The surface this nanobody covers on its target, a copper amine oxidase from Gongylonema pulchrum (possibly a single domain of it), is built from strands near both ends of the chain and the loops beside them. It mixes small hydrophobic side chains with charged groups and exposed backbone.

Target sequence: MYRYQVFPGETMTMKVGSNTKDVKIGLHAVKDRKLIVKDGEITDFGKKKFGDLLSFEGGVFKIKDVSQQNAGGYSYSLKGNPKMPMMNVVSVFEI

Starting nanobody: QVQLQESGGGLVQPGGSLRLSCAASGTLGRDALLGWYRQAPGKERELVASILGSNFAEYAESVEGRFTISRDNVKNTLYLQMNSLKPEDTAMYYCRDFWTDSWGQGTQVTVSS

Here is the predicted structure of the unmutated complex.
Amino acid sequence: MYRYQVFPGETMTMKVGSNTKDVKIGLHAVKDRKLIVKDGEITDFGKKKFGDLLSFEGGVFKIKDVSQQNAGGYSYSLKGNPKMPMMNVVSVFEI
Amino acid sequence: QVQLQESGGGLVQPGGSLRLSCAASGTLGRDALLGWYRQAPGKERELVASILGSNFAEYAESVEGRFTISRDNVKNTLYLQMNSLKPEDTAMYYCRDFWTDSWGQGTQVTVSS
Repeated sequence: MYRYQVFPGETMTMKVGSNTKDVKIGLHAVKDRKLIVKDGEITDFGKKKFGDLLSFEGGVFKIKDVSQQNAGGYSYSLKGNPKMPMMNVVSVFEI
Repeated sequence: QVQLQESGGGLVQPGGSLRLSCAASGTLGRDALLGWYRQAPGKERELVASILGSNFAEYAESVEGRFTISRDNVKNTLYLQMNSLKPEDTAMYYCRDFWTDSWGQGTQVTVSS
């Protein structure tokens, strides 16, 4: 589990790897984490939640203009391997 | 190095309420990831609520809408407000700081008529 700390308004970049095709949101308590990237493409849910600020290209996940709404857990399988679960936890500083 | 101590457990009737407290001996970080786990006899310990920082909370489906996790930065304390309690909520409840991997000793909650 990796820890990311960002200021509001900055761009958050996560290098999840070129073999990663699915990204979910949710912390450990949420059993049914929601897909925001599926098969390398931003989902309808991901577009609704992030608008044009989310991009996913070449295994690089970016959120522009980060706000408190973007805090939380972002999960994927390292190297696309479901036996290698990873979660990046994003904290956004309060101003 | 953070030491955690739970309190507020007890015996309550179904439909009742309890508030658990978790006092920290050291300062909890502003971006701490904190959680409440429970373990019923013969079952695995399960995470029921977590909070990232002061205001990003998530809940297990079984407790969503009934439990509220919060923290008080002045008192350096994590809370779990438990409403509409059911017999299935009977368990030992533990608080955890994920970043330091610190655990409390647990507080017993028993929901029985």

Residues are numbered sequentially along each chain, not by an antibody scheme. All structures and outcomes here are computed predictions, unverified by measurement.

At the start, the binder's CDR1 and CDR3 loops meet target M1, R3 and Q5, while CDR2 lies over target L27, A71, G72 and V89. Each mutant is made from the best binder so far, called the reference, and compared with it.

Is binding to the target diminished in the CDR2 mutant F56H?

Result: No; it is predicted to be enhanced. Phenylalanine rests against target L27, A71 and G72. Histidine keeps the last two and adds a hydrogen bond to the A71 backbone, while binder E58 and Y59 gain contacts with target H28. A smaller side chain may let the loop settle better. F56H is carried forward.

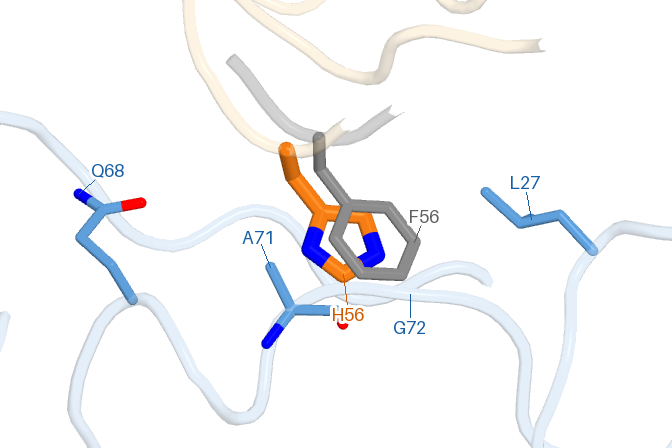
F56H beside target L27, A71 and G72, with the old side chain gray, the new one orange and target residues blue. In every panel, a dashed line is a polar contact in that particular model; the discussion ignores those that don't recur across predictions.

If you tried L52Y in CDR2, what outcome would you anticipate?

Result: A large decline in predicted binding. Leucine touches target V89, whereas the tyrosine mutant cannot be placed reliably on the target. The ring may be too bulky for this spot.

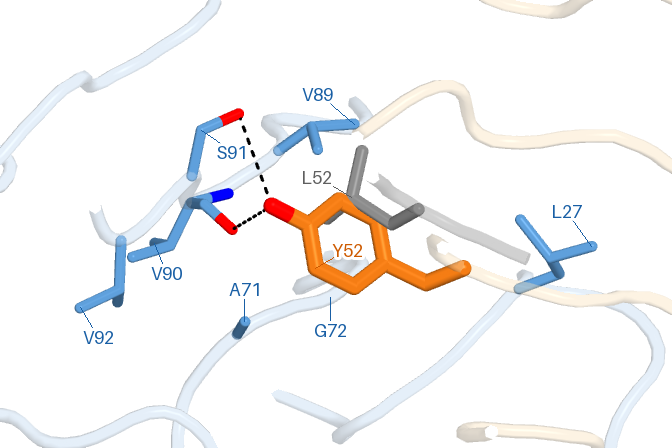
L52Y near target A71, G72 and V89.

What is the expected outcome of F98L, in CDR3, relative to the reference?

Result: Binding is likely comparable. Phenylalanine lies against target M1 and leucine only grazes it, suggesting that this contact contributes little. The reference keeps F98.

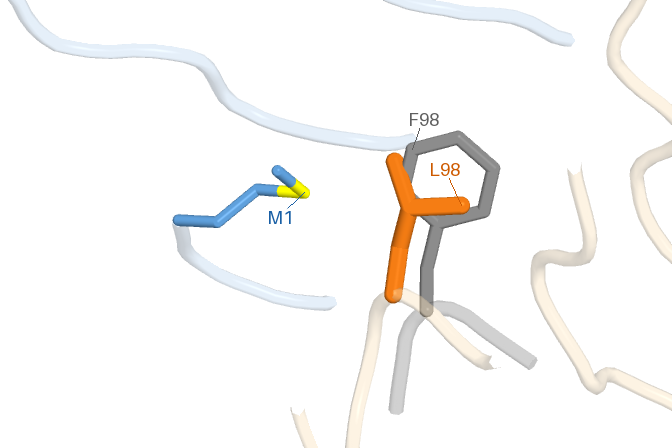
F98L beside target M1.

Does Y59F, in CDR2, improve complementarity with the target?

Result: No, predicted binding is essentially unchanged. A backbone hydrogen bond to target H28 disappears, and phenylalanine makes no lasting contact, so that bond seems dispensable. Y59 stays.

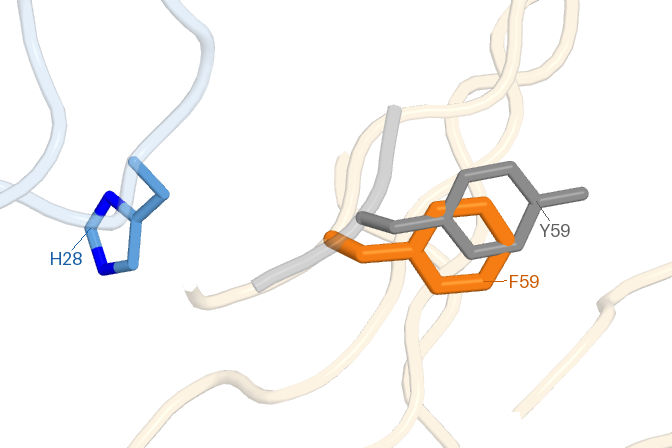
Y59F near target H28.

Is the CDR3 mutant W99L a poorer binder than the reference?

Result: Yes, it is predicted to be far poorer. Tryptophan spans target M1, R3 and V89; with leucine, no dependable bound arrangement emerges. Leucine is probably too small to bridge these residues.

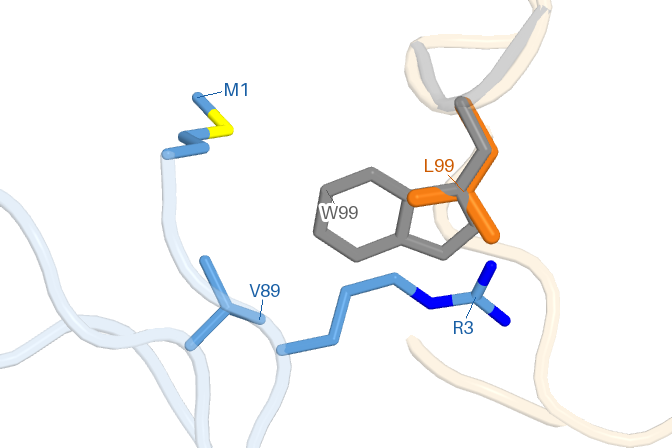
W99L, overlaid on the earlier design's pose, with target M1, R3 and V89.

Is binding diminished in the CDR2 mutant L52F?

Result: Yes, modelled binding is greatly diminished. Replacing the leucine that touches target V89 again leaves the binder's placement uncertain. Phenylalanine lacks tyrosine's hydroxyl, which points to the ring as their shared problem.

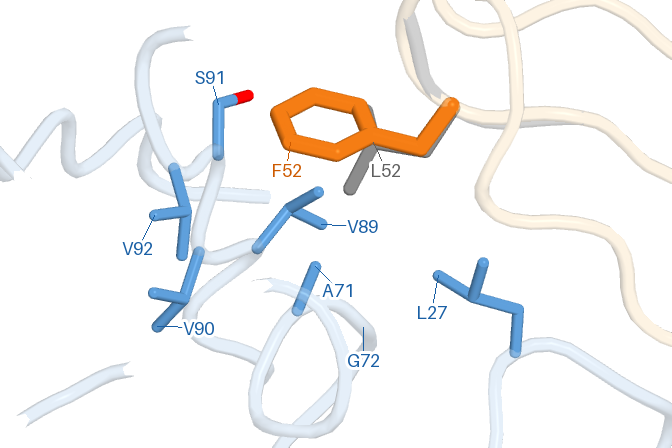
L52F, overlaid on the earlier design's pose, with target A71, G72 and V89.

What would you anticipate from R30W, in CDR1?

Result: A large improvement in predicted binding. Arginine only brushes target E94, while tryptophan lies across target Q5, S91, V92 and F93. Its broad, rigid ring probably buries surface that the flexible arginine leaves uncovered. R30W joins F56H in the reference.

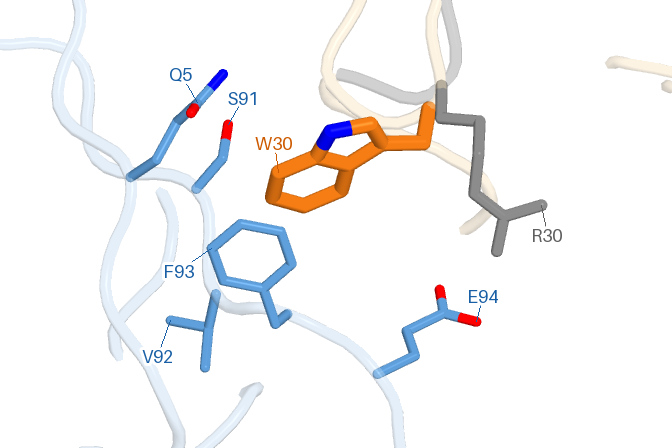
R30W with target Q5, S91, V92, F93 and E94.

How is the CDR3 mutant W99Q expected to bind relative to the reference?

Result: Binding is likely impaired. Glutamine keeps contact with target R3 but loses M1 and V89. Both a polar and an aliphatic replacement fall short, suggesting that tryptophan's large face is what counts.

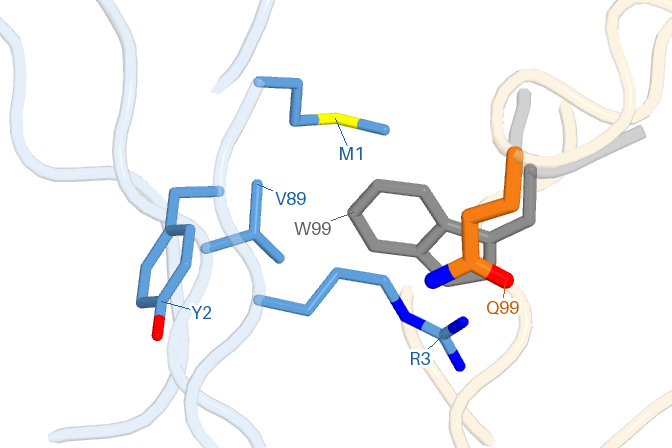
W99Q with target M1, Y2, R3 and V89.

Does D31T, in CDR1, improve complementarity at the interface?

Result: No, predicted binding worsens sharply. Aspartate forms a salt bridge with target R3 and a hydrogen bond to Q5. Neutral threonine merely sits against target Q5 and S91, apparently a poor exchange for those polar interactions.

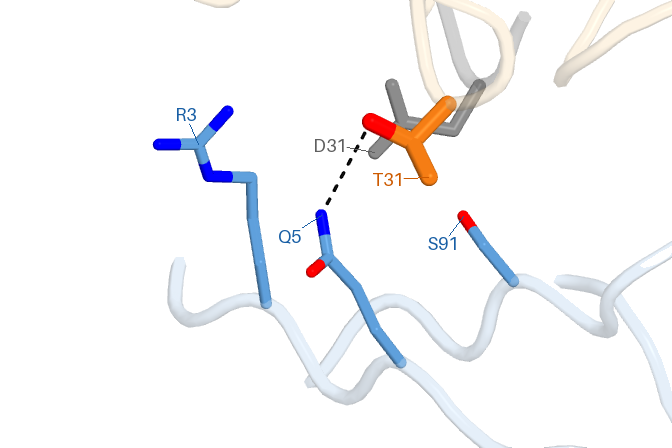
D31T with target R3, Q5 and S91.

Is the CDR2 mutant E58F a poorer binder than the reference?

Result: No, it is modelled as roughly equivalent. Glutamate touches target G26 and L27 and makes backbone hydrogen bonds with L27 and H28. Phenylalanine loses those bonds but leans on all three residues, and binder S50 gains a bond to the target L27 backbone. Gains and losses may cancel, and E58 stays.

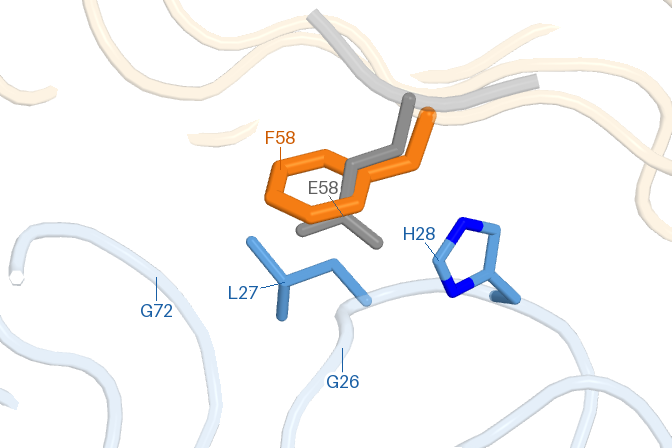
E58F with target G26, L27 and H28.

Is binding diminished by E58Q at the same position?

Result: Yes, it is predicted to be diminished. Glutamine keeps the contacts with target G26 and L27 but loses the backbone hydrogen bond to H28. Since neutral phenylalanine is tolerated, lost charge alone is an unlikely explanation; glutamine may lack the ring's compensating packing.

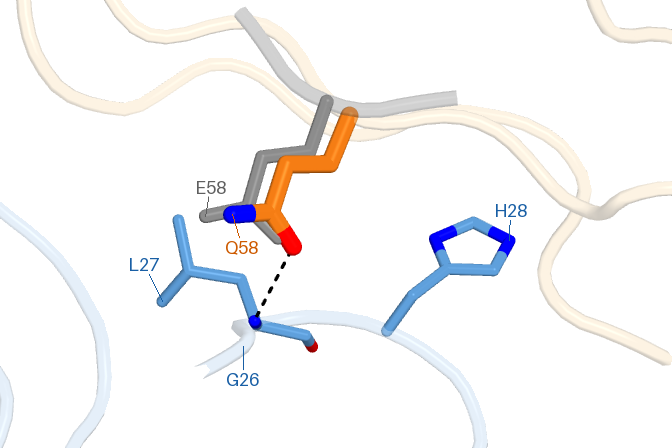
E58Q with target G26, L27 and H28.

If you tried W30H in CDR1, what would you expect?

Result: A decline in computed binding. Histidine reaches target F93 but gives up Q5, S91 and V92. The smaller ring seems unable to cover enough of this patch.

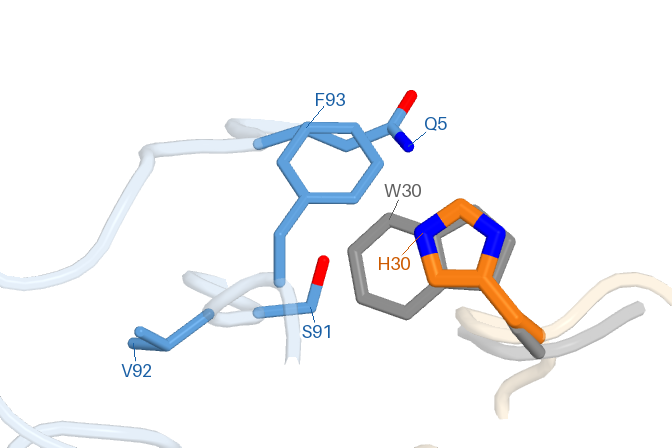
W30H with target Q5, S91, V92 and F93.

What is the expected outcome of L52T, in CDR2?

Result: Binding is likely much impaired relative to the reference. Leucine now touches target A71, G72 and V89, while the threonine mutant finds no convincing position. A shorter, more polar side chain probably fills this hydrophobic site poorly.

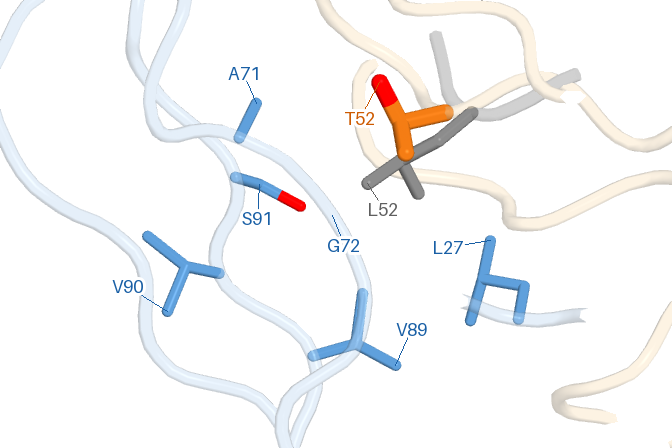
L52T near target A71, G72 and V89.

Does L52F improve complementarity now that the binder carries W30?

Result: No, predicted binding worsens. This time the complex can be modelled, and the ring adds target L27, V90 and S91 to leucine's contacts. However, binder L33, H56 and E58 lose touch with target V89, G72 and G26, respectively. The added bulk may unseat its neighbours.

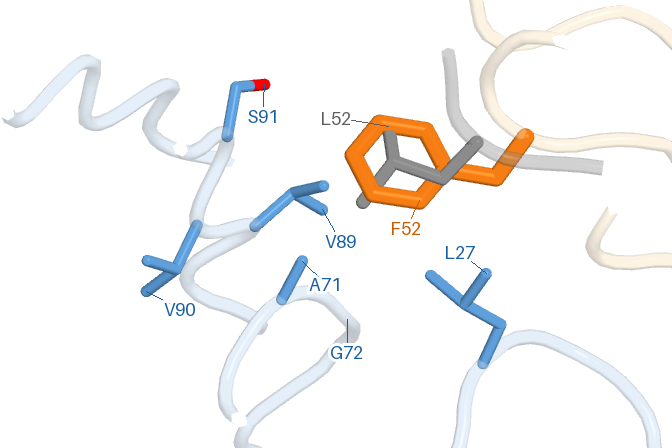
L52F with target L27, A71, G72, V89, V90 and S91.

Is the CDR2 mutant S50Q a poorer binder than the reference?

Result: No, it is predicted to be a far better one. Serine scarcely reaches target L27 and H28. Glutamine nestles against both and forms hydrogen bonds to H28 and to the backbone of H28 and A29. Its extra length probably brings an amide, both donor and acceptor, within range of this loop. S50Q is carried forward.

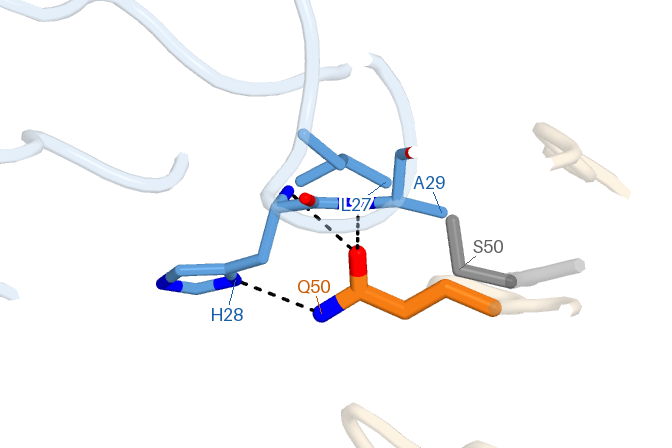
S50Q with target L27, H28 and A29.

Is binding diminished in the CDR1 mutant D31N?

Result: Yes, predicted binding falls steeply. Asparagine makes a hydrogen bond to target R3 but loses the salt bridge and the contacts with Q5. Because its shape is so close to aspartate's, this result, together with D31T, suggests that the negative charge matters.

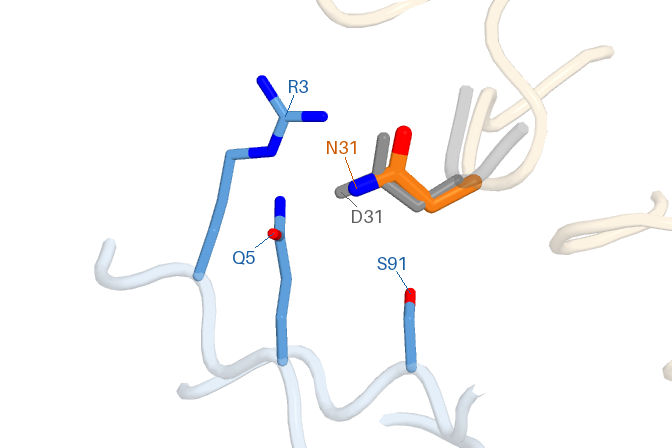
D31N with target R3, Q5 and S91.

What outcome would you anticipate for H56L, in CDR2?

Result: Essentially no change in predicted binding. Histidine here touches only target G72, and leucine touches A71 instead. Hydrogen bonding from this side chain therefore seems unnecessary in the current reference, which keeps H56.

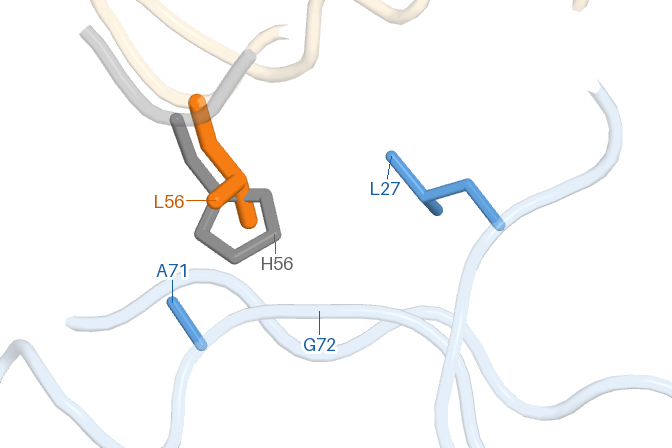
H56L with target L27, A71 and G72.

How is the CDR2 mutant L52W expected to compare with the reference?

Result: Binding is likely severely impaired. Beyond leucine's contacts with target G72 and V89, tryptophan reaches L27, A71, V90 and S91, with a hydrogen bond to S91. Yet binder L33 loses target M1, L27 and V89. As with phenylalanine, a large ring appears to gain its contacts at a neighbour's expense.

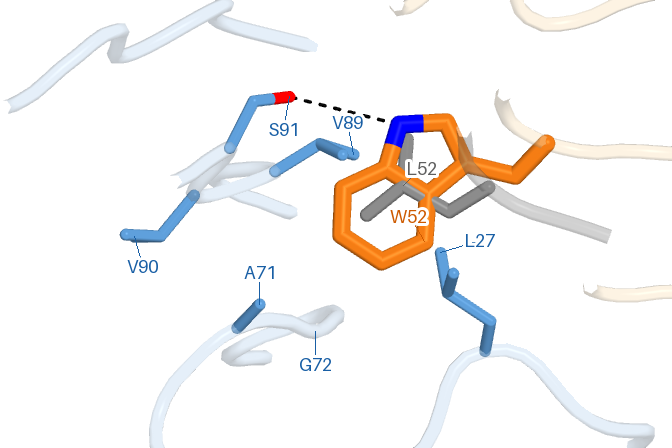
L52W with target L27, A71, G72, V89, V90 and S91.

The best design overall combines R30W, S50Q and F56H. Its interface is modelled with confidence, and it is predicted to bind far better than the starting nanobody.

Final nanobody: QVQLQESGGGLVQPGGSLRLSCAASGTLGWDALLGWYRQAPGKERELVAQILGSNHAEYAESVEGRFTISRDNVKNTLYLQMNSLKPEDTAMYYCRDFWTDSWGQGTQVTVSS

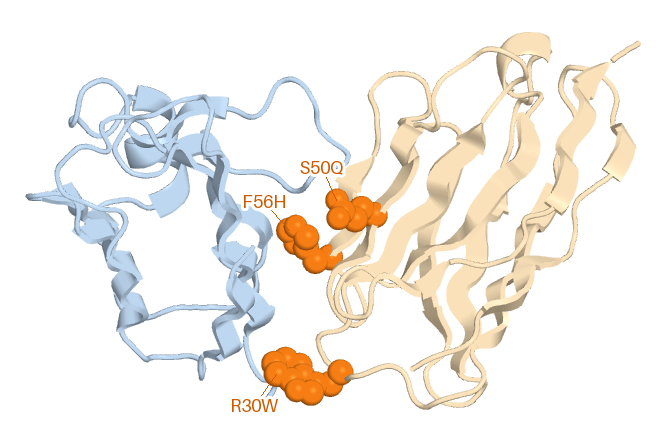
The final complex, with the target pale blue, the binder pale orange and the side chains that differ from the start as orange spheres.

Against this target, the predictions favor two broad tryptophan faces on the binder: W30 over target Q5 and S91 to F93, and W99 across target M1, R3 and V89. They also favor a negatively charged aspartate at binder position 31, facing target R3, and a glutamine at 50, long enough to hydrogen bond with the target loop at H28 and A29. At binder position 52, a medium-sized hydrophobic leucine best suits the surface around target G72 and V89.

Other binder positions look more forgiving. Histidine is preferred to phenylalanine at 56, with leucine comparable to histidine, while 58 and 59 accept phenylalanine and 98 accepts leucine. The predictions argue against shrinking either tryptophan, neutralizing D31, placing glutamine at 58, or putting threonine or an aromatic ring at 52, even when that ring touches more of the target.